Binder mutations against an IS66 transposase domain protein

The target is the transposase IS66 central domain-containing protein from Verrucomicrobiota.

Target sequence: MRGLTPEMSCFAHISRKFKEARSDYPRITARILLLIGSIYQVEKRLKQERAGPLERQRARWLESRKPYEHLVKLTKRLQRSKKIIPRSNLGKALAYAVAQLPHLEPCFIDGQIEFDNNLTENAVRPTKLGHKNWMFIGGEHTGWRSAVMYTFVEQVRRHGADPFAYFEWVFEKLMQNPPSEELENLLPLHWINERARAAKPTEIEATNVA

Starting binder sequence: MDKEMIELLKELKDLFQKLKNFKPKSEEDKEELEELKDELYAVLSSKEYSLSNPDDIDKIFDRIEKFLSR

Backbone model:
Amino acid sequence: MRGLTPEMSCFAHISRKFKEARSDYPRITARILLLIGSIYQVEKRLKQERAGPLERQRARWLESRKPYEHLVKLTKRLQRSKKIIPRSNLGKALAYAVAQLPHLEPCFIDGQIEFDNNLTENAVRPTKLGHKNWMFIGGEHTGWRSAVMYTFVEQVRRHGADPFAYFEWVFEKLMQNPPSEELENLLPLHWINERARAAKPTEIEATNVA
Amino acid sequence: MDKEMIELLKELKDLFQKLKNFKPKSEEDKEELEELKDELYAVLSSKEYSLSNPDDIDKIFDRIEKFLSR
């Protein structure tokens, strides 16, 4: 193991292998690299803030857990895809990631464990990690759906609720093919009002079941 | 604002129904369909994801529509 550079750590190796696959599978690798980059941004912020182990564990659980879980699910599904040649750069990167990503799960339990011990200067750099700037990016784009999605998130957060719980609920309703005139009832304010009624003292156990 | 939000819900509803009713004719179509569902879920379900990738929902929407129209 002597002679390994810092960029040769487990997560850095994963990132590098997907970078090498970018030319052959640009959309898939870009998606994977954005997930990796969002995790690195959390780690970079924690390092700059000199966060202690407990704060690191909390931030990882709140901010990196979902991108990490998605990365694990996505890489496993892509590895099984017949469209990806196993010996290609992407196929090799997927096999490596599927084998190595589980070794990072302890980072979510123990904040002393390094997610990556060297990556603030060599990290994948997602172009749009300044979260506030998305609402104020002017100019032409095909991103109206993304801007509207941010509005959903902002409304839910403004009322102290979890946007992930909202989207899970609304997607389940949309899969039931509701009439178009009922879609107004799926807006965040209606969901927040329904939650408030369900959270009455006699309904607390019912919300845990739902 | 509410008009655009309802319009997006309508597009997502229609997209979910098209995906549900699509009958893949080959193993390759089945695999591509599963990949598209995974990417759609990823784009739509993550707070960090939605905020860090503002163009991704438009791109995945266009890819799914193209896939379903062949």

All structures and outcomes here are computed predictions, untested by experiment.

Trial 1 swaps F16I and L44I into the starting binder and boosts predicted binding. On the binder's first helix, I16 lies against target F171, L174 and M175, as the phenylalanine did. On the second helix, I44 keeps target F171 and trades M149 for F167. The pose shifts, and binder K20 gains a hydrogen bond to the backbone of target M175. Branched side chains may fit this hydrophobic patch better, though neither mutation can be credited alone. Both are carried forward as the baseline, the best design so far.

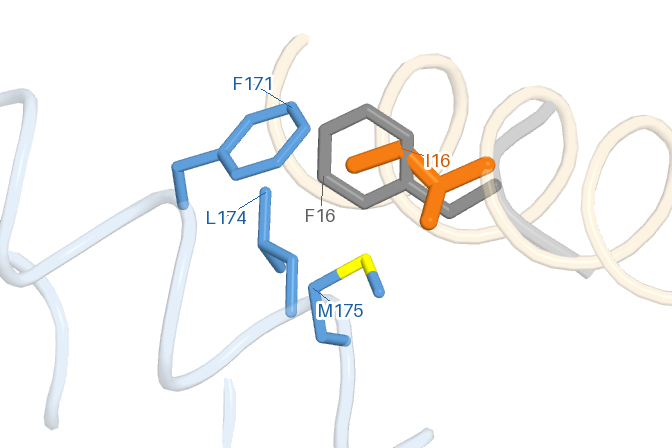
Binder F16I beside target F171, L174 and M175, with the old side chain overlaid in gray, the new one in orange and target residues in blue. Throughout, dashed lines are the polar contacts of just the one model drawn; the text counts only contacts that most of the models share.

In trial 2, predicted binding after D2P, E7D and E11Q is about the same. First-helix positions 2 and 7 lose their respective contacts with target L187 and W144. Binder Q11 stays against target W144, with a hydrogen bond to R145 replacing the salt bridge. The lost contacts may be dispensable, or offset by a new salt bridge from binder D38 to target R77. The baseline stands.

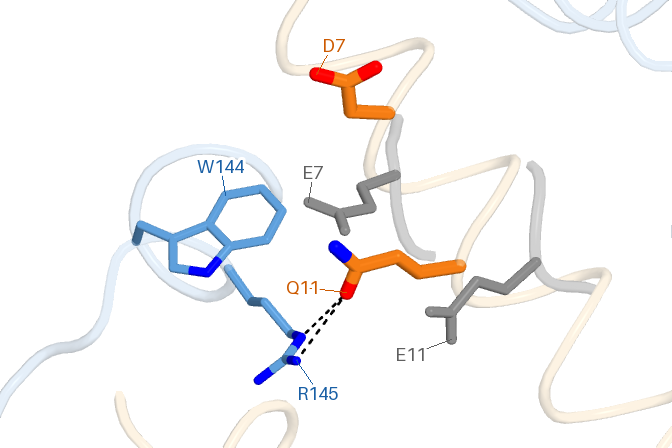
Binder E11Q and E7D with target W144 and R145.

Trial 3 assesses the L9Y and I44L variant, whose modelled binding is weaker than the baseline's. Binder L9, on the first helix, sits among target F152, L183 and L186. Tyrosine adds target V170, L174 and a hydrogen bond to Y166, but binder M5 loses target Q155 and P188, and position 44 loses target F167. The larger ring may displace the helix, or the return to L44 may undo an earlier gain. Neither mutation is kept.

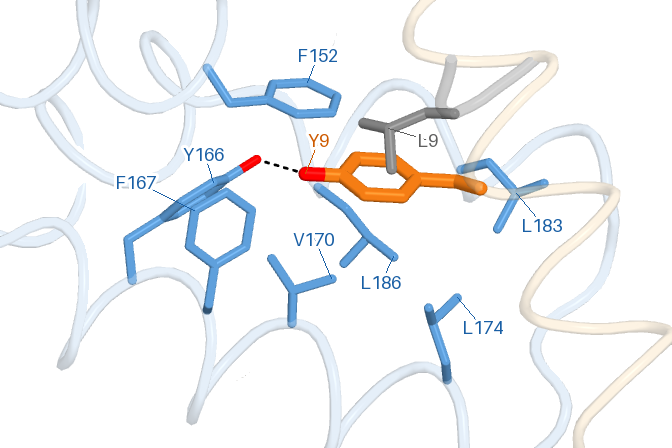
Binder L9Y among target F152, Y166, V170, L174, L183 and L186.

In trial 4, N53S and I57K leave a weaker predicted binder. Loop position 53 has no stable contact either way. Binder I57, on the fourth helix, rests against target R145, S146 and M149, whereas lysine only grazes S146. Binder E7 and E11 also come away from target W144. A charge replacing hydrophobic packing is the likelier cause, and the pair is dropped.

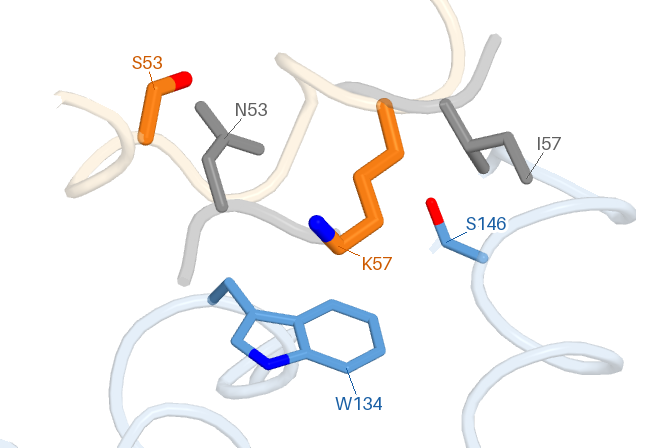
Binder I57K and N53S with target W134 and S146.

Trial 5 puts E11P and S50I into the baseline and severely impairs predicted binding. Binder P11 still touches target W144 but loses the salt bridge to R145, while position 50, on the third helix, newly reaches target Y150. Binder L9 and K13 also lose contacts. Since glutamine is tolerated at position 11, proline's disruption of the first helix is a more plausible cause than the missing charge. Both mutations are discarded.

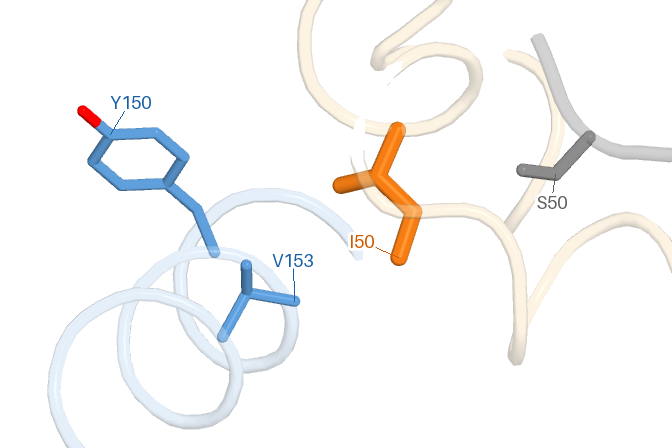
Binder S50I with target Y150 and V153.

In trial 6, computed binding after E7I and I16N is weaker. Binder position 7 keeps its contact with target W144, but N16 only brushes target F171, L174 and M175, where isoleucine was well seated. A polar amide probably makes a poor partner for these nonpolar side chains. The baseline is unchanged.

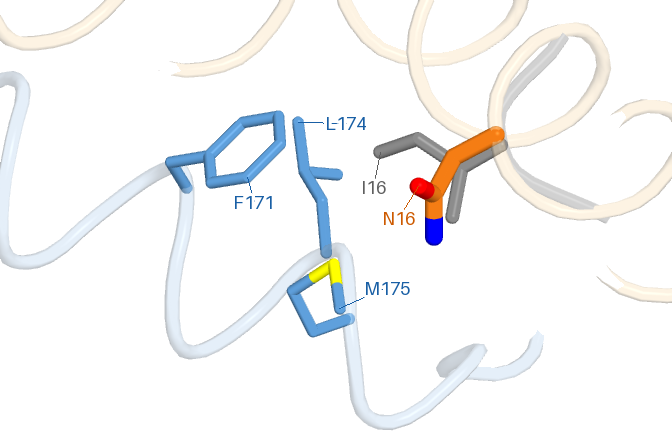
Binder I16N with target F171, L174 and M175.

Trial 7 tests the I16E, Y49I and S52V variant, whose predicted binding is far weaker than the baseline's. Binder E16 retains only target M175. On the third helix, previously unengaged position 49 meets target V153 and F167, and position 52 loses its backbone hydrogen bond to target Y150. A charge facing the hydrophobic patch is a likely cost, although the other mutations and the shifted pose may contribute. None is kept.

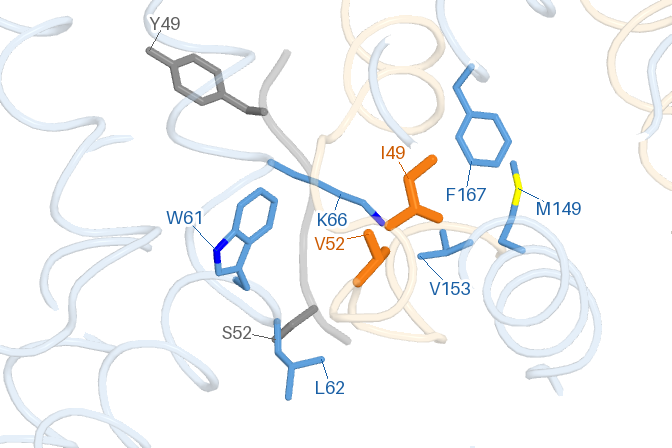
Binder Y49I and S52V with target W61, L62, K66, M149, V153 and F167.

In trial 8, K13R and A42V make a stronger predicted binder. Binder R13 preserves the lysine's hydrogen bonds to target S180 and the P178 backbone, though it loses L174. On the second helix, V42 reaches target R31 and L34, where alanine had no lasting contact. As the pose shifts, binder D38 and E39 form salt bridges with target R77 and R27 respectively, and binder Y41 hydrogen-bonds to target E168. Closer engagement of the second helix may explain the gain. Both mutations join the baseline.

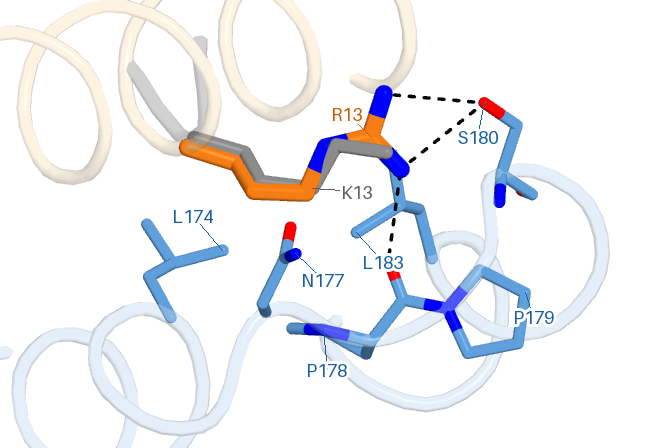
Binder K13R with target L174, N177, P178, P179, S180 and L183.

Trial 9 introduces E35D, E39D and S46Y, which do not appreciably alter predicted binding. Binder D35 keeps the salt bridge to target K83 and adds R31 and R77, while binder D39 switches from target R27 to R31. Loop position 46 exchanges target L34 for L35, S38 and F164. This basic patch seems to accept several arrangements of acidic partners. The baseline stays as it is.

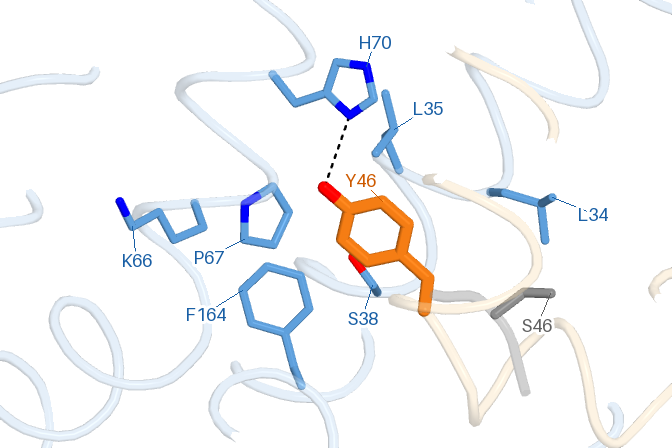
Binder S46Y with target residues including L34, L35, S38 and F164.

In trial 10, modelled binding after I16N and F61M is far weaker. Binder N16 loses target F171 and L174, keeping M175, and binder V42 loses target R31. On the fourth helix, M61 lies against target R145 as phenylalanine did. This again suggests that position 16 needs a nonpolar side chain, though F61M may add to the loss. The pair is rejected.

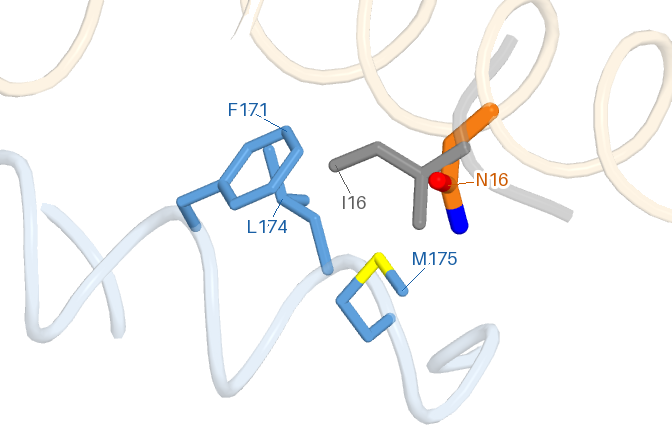
Binder I16N beside target F171, L174 and M175.

Trial 11 examines the K20F, Y41K and Y49M variant, whose predicted binding is on par with the baseline's. Binder F20 touches target M175 without the lysine's hydrogen bond. Position 41 gives up target H70, E168 and F171, and position 49 gives up target F164. In the shifted pose, binder L8, L9 and L12 gain hydrophobic contacts, which may compensate. The mutations are not carried forward.

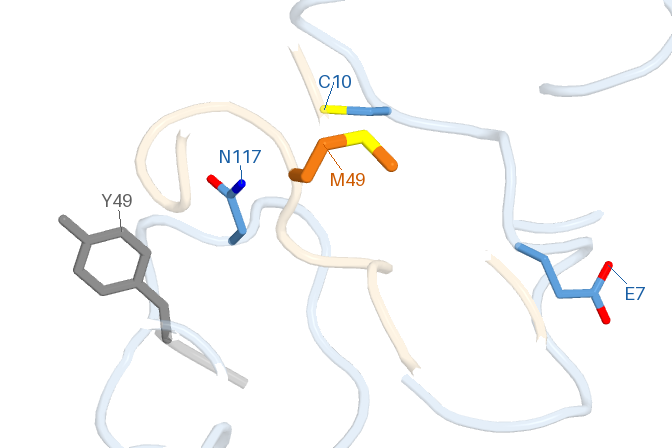
Binder Y49M with target E7, C10 and N117.

In trial 12, E32D and Y41R yield a weaker predicted binder. On the second helix, position 32 has no stable contact before or after. Binder R41 keeps target F171 but loses H70 and E168, and binder S46 loses target L34. Removing the ring may be costly, yet lysine is tolerated here in trial 11, so the cost probably depends on the accompanying changes. The baseline holds.

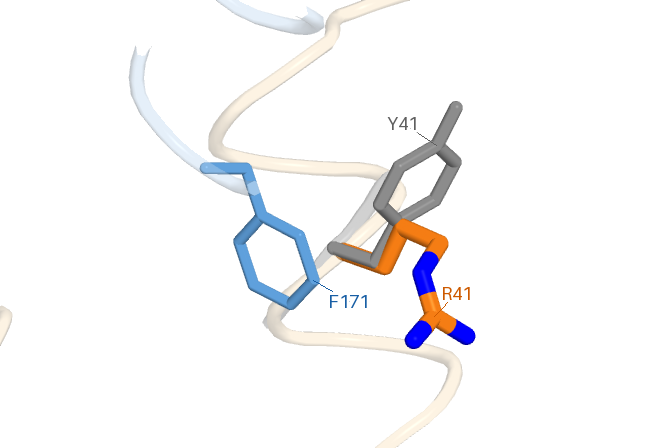
Binder Y41R with target F171.

Trial 13 swaps in E31V, E39K and I44W with little effect on computed binding. Binder V31 loses target K83, and binder K39 loses the salt bridge to target R27. Binder W44 keeps target F167 and F171, adding M149, V170 and a hydrogen bond to the F167 backbone. There appears to be room for a large ring, whose packing may offset the lost acids. None of these is retained.

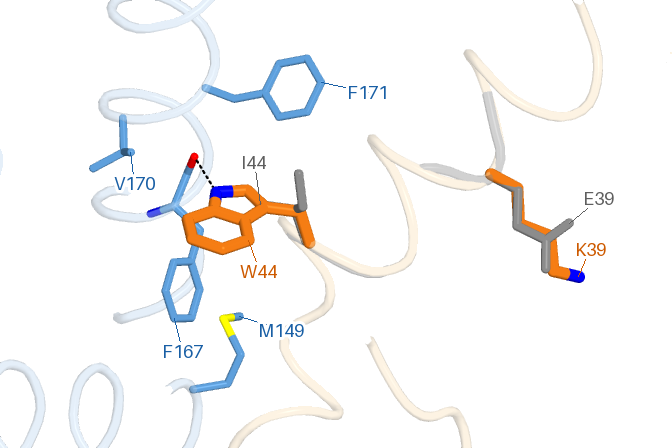
Binder I44W and E39K with target M149, F167, V170 and F171.

In trial 14, expected binding after E32R and E35D is about the same. Binder position 32 remains unengaged, while D35 loses the salt bridge to target K83 and only skims R31 and R77. That bridge seems to matter little by itself, and the baseline is unchanged.

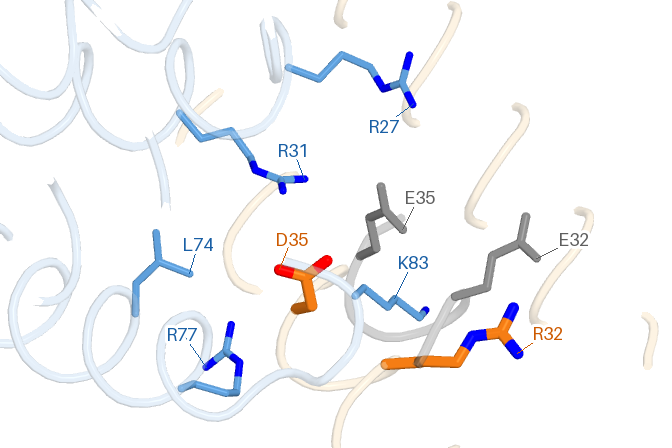
Binder E35D and E32R with target R27, R31, L74, R77 and K83.

Trial 15 assesses the Y41F, S50A and D56Y variant, whose predicted binding is stronger than the baseline's. Binder F41 loses the hydrogen bond to target E168 but still lies against H70, E168 and F171, and adds F164 and F167. From previously unengaged positions, binder Y56 on the fourth helix settles against target L34, and binder A50 touches it lightly. Binder E32 gains salt bridges to target R27 and K83. Broader nonpolar packing plausibly outweighs the lost hydrogen bond, though no mutation is isolated. All three are kept.

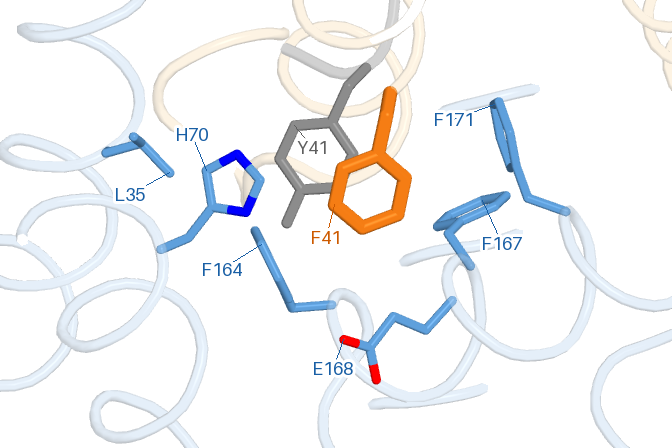
Binder Y41F with target L35, H70, F164, F167, E168 and F171.

The best design overall comes from trial 15. It carries K13R, F16I, Y41F, A42V, L44I, S50A and D56Y, and is predicted to bind far better than the start.

Final binder sequence: MDKEMIELLKELRDLIQKLKNFKPKSEEDKEELEELKDELFVVISSKEYALSNPDYIDKIFDRIEKFLSR

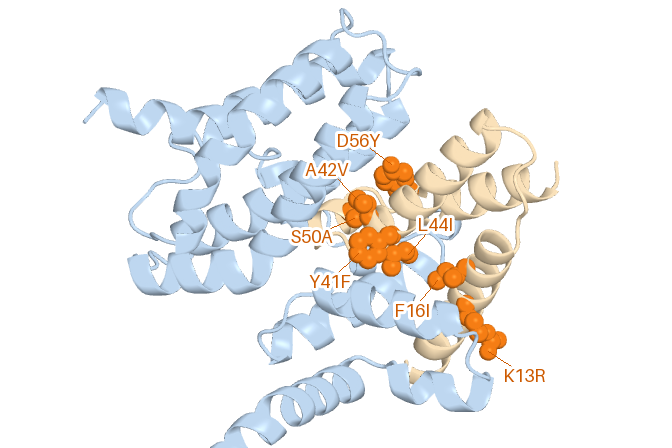
The final complex, with the target in pale blue, the binder in pale orange and side chains that differ from the start as orange spheres.

The predictions favor hydrophobic coverage of target F164, F167, F171, L174 and M175 by binder positions 16, 41 and 44. The evidence is clearest at 16, where isoleucine serves well and every variant with asparagine or glutamate fares worse. The best design has phenylalanine at 41 and isoleucine at 44, where tryptophan also appears tolerated. Binder M5, L8 and L9 extend the nonpolar face over target V148, F152 and their neighbors, binder I57 covers target M149, and binder V42 and Y56 meet target L34.

Around that core, the favored design has hydrogen-bond donors at binder positions 13, 17 and 20 facing the target backbone at L174, M175 and P178. Its second-helix acids face target R27, R31, R77 and K83, although individual salt bridges seem exchangeable. The predictions argue against a polar residue at binder position 16, proline within the first helix and, less firmly, tyrosine at 9, arginine at 41 or lysine at 57. Each of these preferences is inferred from mutations made in combination.